Engineer: This site mixes aromatic rings with charged side chains on a mostly helical surface, so a binder has to cover greasy patches while accommodating the charges beside them. The target is a MarR family winged helix-turn-helix transcriptional regulator from Bacillota.

Its sequence is: MNKQELRDELMHQLWRMNKMDLIVSLQEFIEGETATLSFLGSCAGRQVTPSQISDNLHISRARTANILRSLRRKKFVEMCILEDDRRKMCVSLTEAGKAFLEEKRRFLTEYFDLYVEVLGEQDIKELTRLLEKTADSERLLKENNQIPGRKP

The starting minibinder, 90 residues long, is: GLLRLKLRYFQAFNSGDPGLMLDALEELIEYFRRNPGSEDARERILRALSVLKAISVTWSPADQERLERIARWAARAAGDQSVLENFYAQ

In silico complex, binder last:
Amino acid sequence: MNKQELRDELMHQLWRMNKMDLIVSLQEFIEGETATLSFLGSCAGRQVTPSQISDNLHISRARTANILRSLRRKKFVEMCILEDDRRKMCVSLTEAGKAFLEEKRRFLTEYFDLYVEVLGEQDIKELTRLLEKTADSERLLKENNQIPGRKP
Amino acid sequence: GLLRLKLRYFQAFNSGDPGLMLDALEELIEYFRRNPGSEDARERILRALSVLKAISVTWSPADQERLERIARWAARAAGDQSVLENFYAQ
């Protein structure tokens, strides 16, 4: 295959991957409501402020407020007063929020386990290696200024 | 098969629609009735009941009542009253 054919086939397969239910479900853990619940879950037993959420997820204070409003409406989170500073609010998971987060994680795990079974150990290892190589290559290209528009 | 029904439950869960979640849970219970030796099906049903009970606090009274009826059906299908006892203990 020539260079253009290799490019076009790769683009086609990546486009197909982006439509997979598994990939869509995985993306929910990177940003938004599920990512917020996941962060809160990792902080179990500690008081977490809205500022810490926005900083950890690299999102604006306004977007954090909108996410928290939605999660409060669903009763997945609740607000508390910070013990060390009564003028600050903290956020915690409810039992419903914990249950929701764990079910999301369980389905994601089961879905990936299915693909490990279907593709087999060798193919999954190779796919993992190639994905890592691709991500590392992009990082290096940006560091070397070989890709334009990636400046800080 | 069971895998298809588990994935359908996942899709319903992600939709946020209690009606779809309950529909999918009923399909899992019917599968278990036809396959009572399936520990995987039993485990999926029990976990689904636990999770849905926990998140159902914001559901309509009708949907909460439907979930309770489904829990009673699951207990009968499993021949195990602890299913219903655990549901109410949450």

How do they meet?

Analyst: All structures and binding outcomes here are computed rather than measured. The binder's first helix lies along target residues F100 to L114. Its third helix reaches from the target's R106 and E110 across to K74, K75 and F76. Each mutant is compared with the baseline, the best design so far.

Engineer: Is F13Y with N14Q, both in the first helix, bad news for binding?

Analyst: Yes, the prediction is very bad news. Binder F13 originally nestles against target F100, E103 and K104, while binder N14 hydrogen-bonds to that lysine. The mutant cannot be placed reliably on the target, and this pair alone cannot assign the blame.

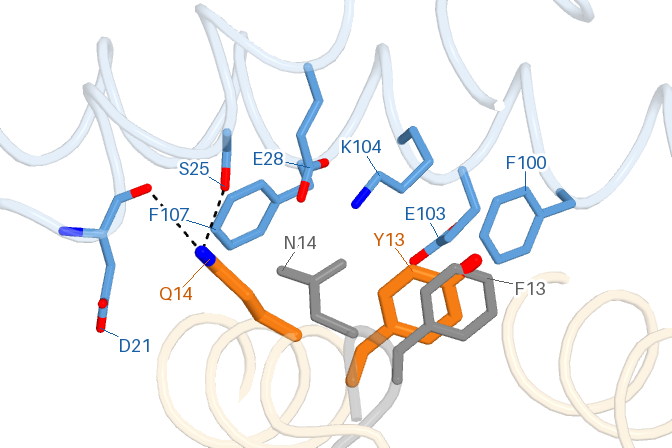
F13Y and N14Q, with old side chains gray, new ones orange, and target residues including F100, E103, K104 and F107 blue. The close-ups each come from a single predicted structure, whose polar contacts are dashed; the discussion ignores those that don't recur across predictions.

Engineer: Would a mutant with F10M and R76E outcompete the baseline?

Analyst: Yes, it is predicted to. In the first helix, binder F10 touches target F107, whereas methionine also reaches target Y111, perhaps because it can bend. Binder position 76, in the fourth helix, makes no lasting contact before or after. Their separate effects are unresolved here, and both substitutions carry forward.

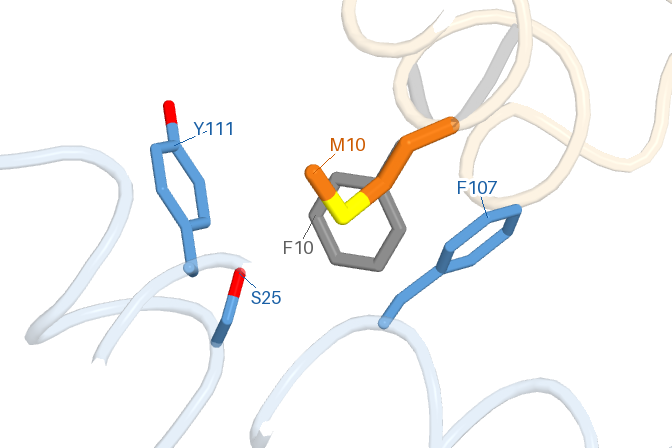
F10M beside target S25, F107 and Y111.

Engineer: Tighter or looser binding after F13Y alone?

Analyst: Much looser, as modelled. Tyrosine keeps the contacts with target F100, E103, K104 and F107 and adds a hydrogen bond to the F100 backbone, but binder M10 loses target Y111. Accommodating the hydroxyl may cost more, in shed water or disturbed packing, than the bond repays.

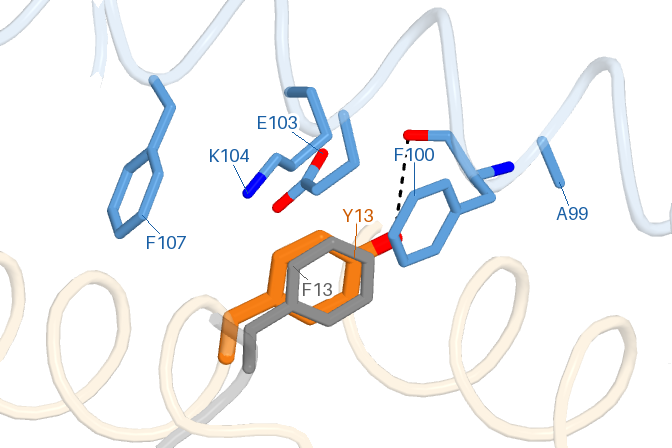
F13Y among target F100, E103, K104 and F107.

Engineer: Evaluate the effect of F13A with A54V on affinity.

Analyst: Predicted affinity decreases sharply. Alanine at binder position 13 retains only target F100. In the third helix, binder A54 grazes target A96 and A99, while valine rests against target E95 and A96. The binder shifts, and its M10 and T58 lose target Y111 and K74, respectively. Removing the ring probably leaves a gap, though the valine could contribute.

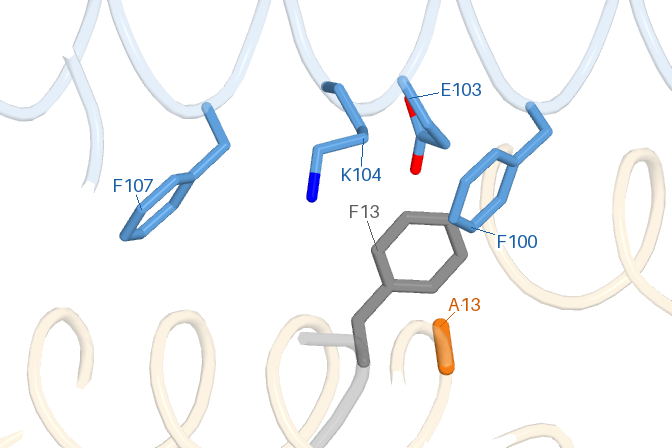
F13A with target F100, E103, K104 and F107.

Engineer: For L7V with R44W, which way does binding move?

Analyst: Upward: computed binding improves. Shortening binder L7 in the first helix gives up target Y111. In the third helix, binder R44 forms a salt bridge with target E110, whereas tryptophan lies against both target R106 and E110. A broad neutral ring may suit that pair by covering it without repelling the arginine. Neither substitution is isolated, and both join the baseline.

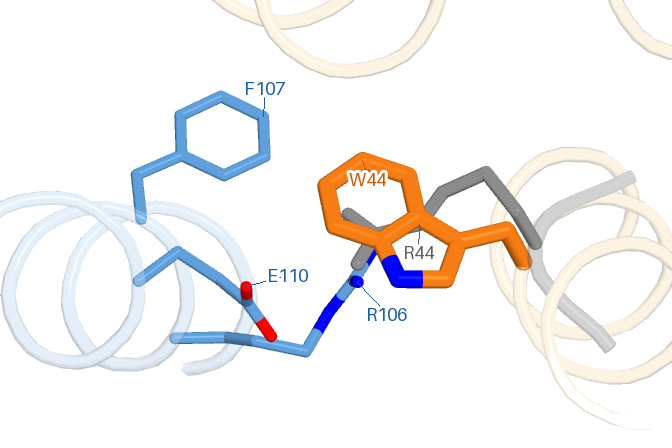
R44W near target R106, F107 and E110.

Engineer: Is the reversal M10F bad news for binding?

Analyst: Yes, binding is expected to weaken. Methionine touches target F107, E110 and Y111; phenylalanine instead meets E103, R106 and F107, while binder Y9 and F13 lose that target ring. This supports methionine in its own right, possibly because it leaves its neighbours room. It stays.

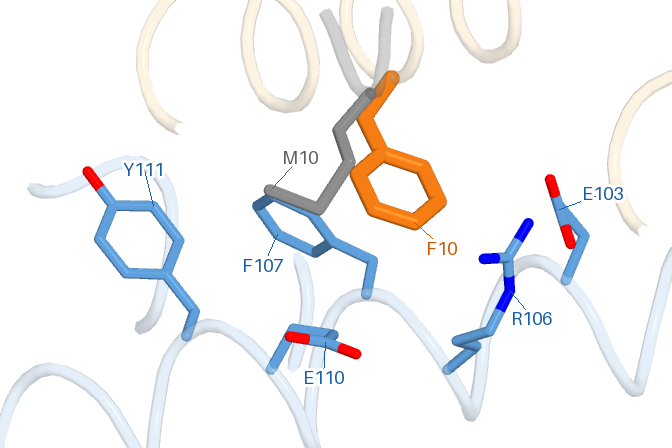
M10F with target E103, R106, F107, E110 and Y111.

Engineer: Would N14V with I55V outcompete the baseline?

Analyst: No, it is predicted to lose badly. In the baseline, binder N14 hydrogen-bonds to target K104 and touches target F107, and binder I55, in the third helix, meets the target's loop residue F76. Valine's side chain cannot make that hydrogen bond, but the mutant has no dependable bound structure to show which substitution matters.

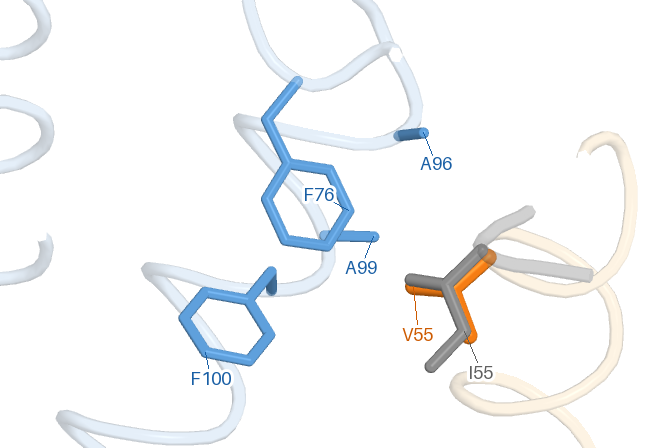
I55V, from the N14V and I55V mutant, near target F76, A96, A99 and F100.

Engineer: Tighter or looser with only I55V?

Analyst: Far looser in the prediction. Valine still touches target F76. Elsewhere, binder K6 gains a salt bridge to target E110, and binder Q11 loses its hydrogen bond to target D21. The smaller side chain may fill the space less snugly, but the contacts hardly explain so large a drop.

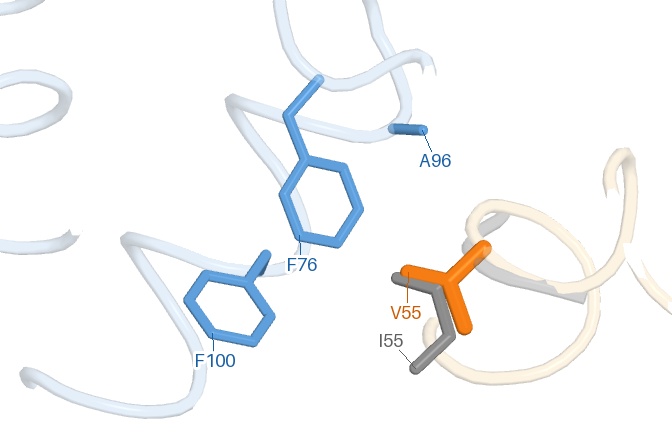
I55V beside target F76, A96 and F100.

Engineer: Evaluate what Y9H does to affinity.

Analyst: Modelled affinity decreases. Binder Y9, in the first helix, leans on target F107, while histidine only skims target E103 and F107. The smaller, more polar ring probably covers this patch less well, even though binder W44 picks up a contact there.

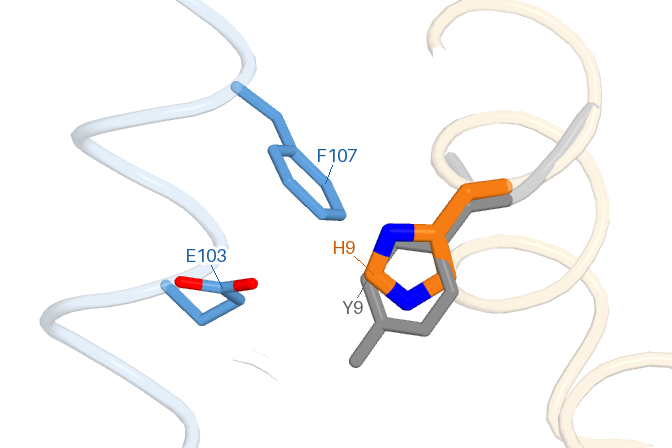
Y9H next to target E103 and F107.

Engineer: For T58S, what is the direction of any change in binding?

Analyst: Upward: predicted binding improves. Binder T58, in the third helix, rests against target K74 and K75. Serine lets go of K75, stays against K74 and hydrogen-bonds to its backbone. Dropping the methyl group may let the hydroxyl approach at a better angle. This mutant becomes the baseline.

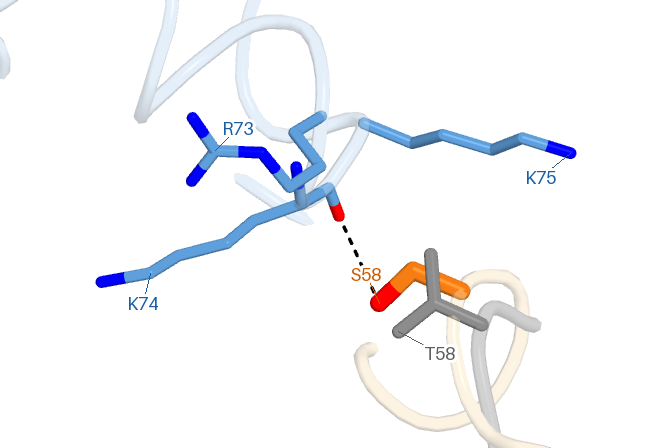
T58S alongside target R73, K74 and K75.

Engineer: Is V51T bad news for binding?

Analyst: No, it is predicted to be neither good nor bad. Both side chains reach target E103 from the third helix, although binder W44 loses target R106 in the mutant. Threonine has nearly valine's shape, which may explain the tolerance. The baseline keeps valine.

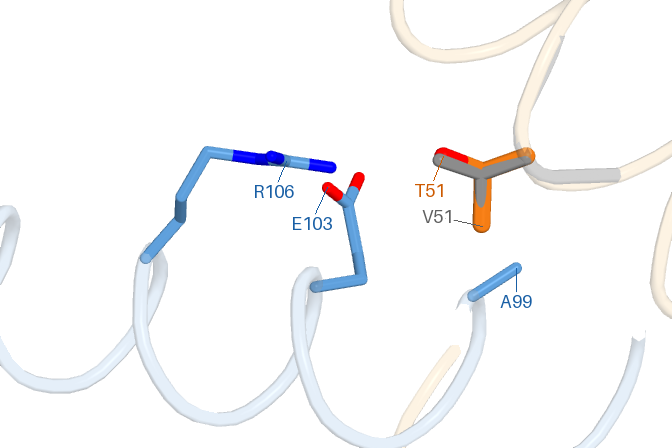
V51T near target A99, E103 and R106.

Engineer: Would V51N with V57F outcompete the baseline?

Analyst: No, it is expected to lose by a wide margin. The baseline's V51 touches target E103 and its V57 touches target K75, but the mutant's placement is too uncertain to read contacts from. Asparagine changes shape and polarity, and phenylalanine adds bulk beside the target loop; either or both could be responsible.

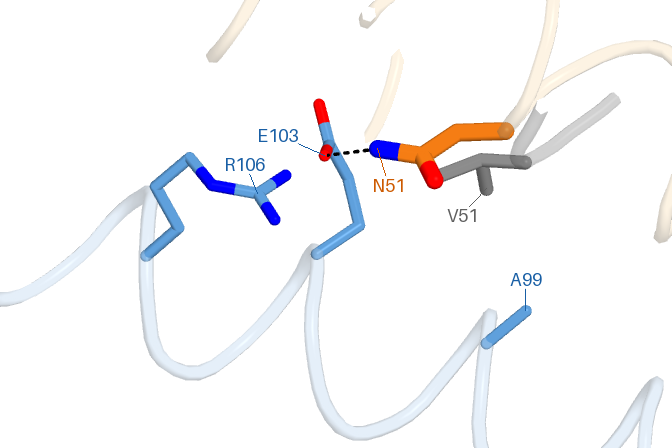
V51N with target A99, E103 and R106.

Engineer: Tighter or looser after Y9F with I55V?

Analyst: Computed binding is much looser. Binder position 9 still meets target F107, and binder position 55 still meets target F76 and F100. Binder W44 loses target R106 and E110, while binder R47 gains a salt bridge to that glutamate and binder V7 reaches target Y111. Given its earlier result, I55V is the likelier cause, leaving the effect of Y9F unknown.

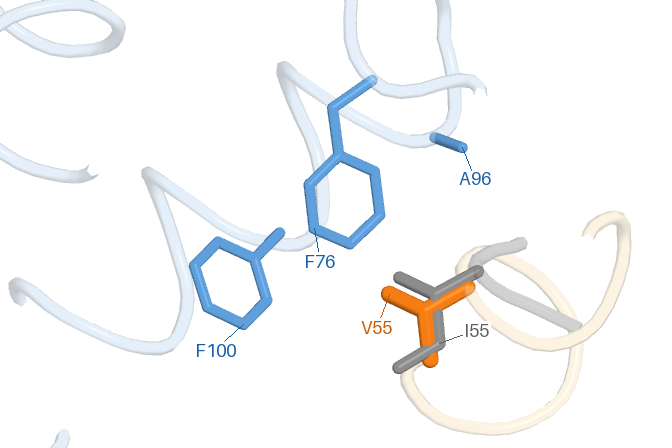
I55V, from the Y9F and I55V mutant, beside target F76, A96 and F100.

Engineer: Evaluate the effect of L3K on affinity.

Analyst: No discernible effect is predicted. Near the start of the first helix, lysine preserves leucine's contact with target L114 and adds a salt bridge to target E117. Competition from water may leave that bridge worth little. Leucine remains in the baseline.

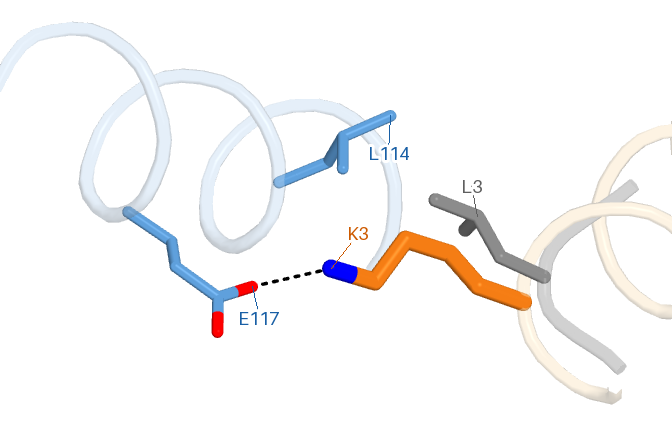
L3K near target L114 and E117.

Engineer: For Q11F, which direction does binding take?

Analyst: Downward: modelled binding deteriorates. Binder Q11, in the first helix, hydrogen-bonds to target D21, while phenylalanine merely presses against it. Binder W44 also trades target R106 for F107. A nonpolar ring is probably a poor replacement for a hydrogen-bond donor beside a carboxylate, and glutamine stays.

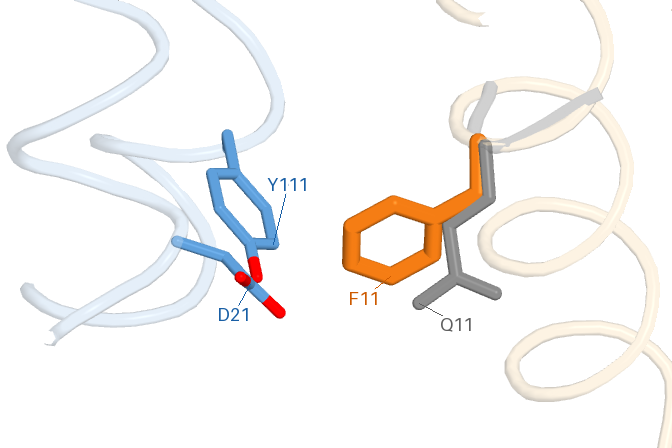
Q11F with target D21 and Y111.

Engineer: Which design comes out best overall?

Analyst: The one carrying L7V, F10M, R44W, T58S and R76E. It is predicted to bind far better than the start, with a confidently modelled interface.

Its sequence is: GLLRLKVRYMQAFNSGDPGLMLDALEELIEYFRRNPGSEDAREWILRALSVLKAISVSWSPADQERLERIARWAAEAAGDQSVLENFYAQ

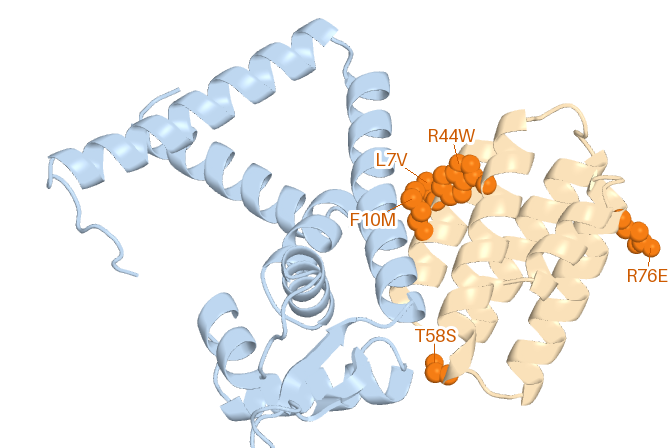
The whole final complex, with the target pale blue, the binder pale orange and side chains that differ from the start as orange spheres.

Engineer: What does this target want from a binder?

Analyst: The predictions favor closely fitted nonpolar side chains: phenylalanine at binder position 13 against target F100 and F107, isoleucine at binder position 55 against target F76 and F100, and flexible methionine at binder position 10 reaching target F107 and Y111. At binder position 9, they prefer tyrosine to histidine.

Around these, they favor well-placed polar groups, with binder S58 bonding to the target's K74 backbone and binder Q11 to target D21. Binder N14 at target K104, and binder W44 across target R106 and E110, also belong to the favored design, though their evidence comes only from paired substitutions. Binder position 3 tolerates lysine and position 51 threonine, without gain.

The predictions argue against adding a hydroxyl to binder F13, shortening its I55 to valine, or putting phenylalanine at its positions 10 or 11. They also caution against judging a substitution by a new hydrogen bond or salt bridge alone, because the surrounding fit appears to matter at least as much.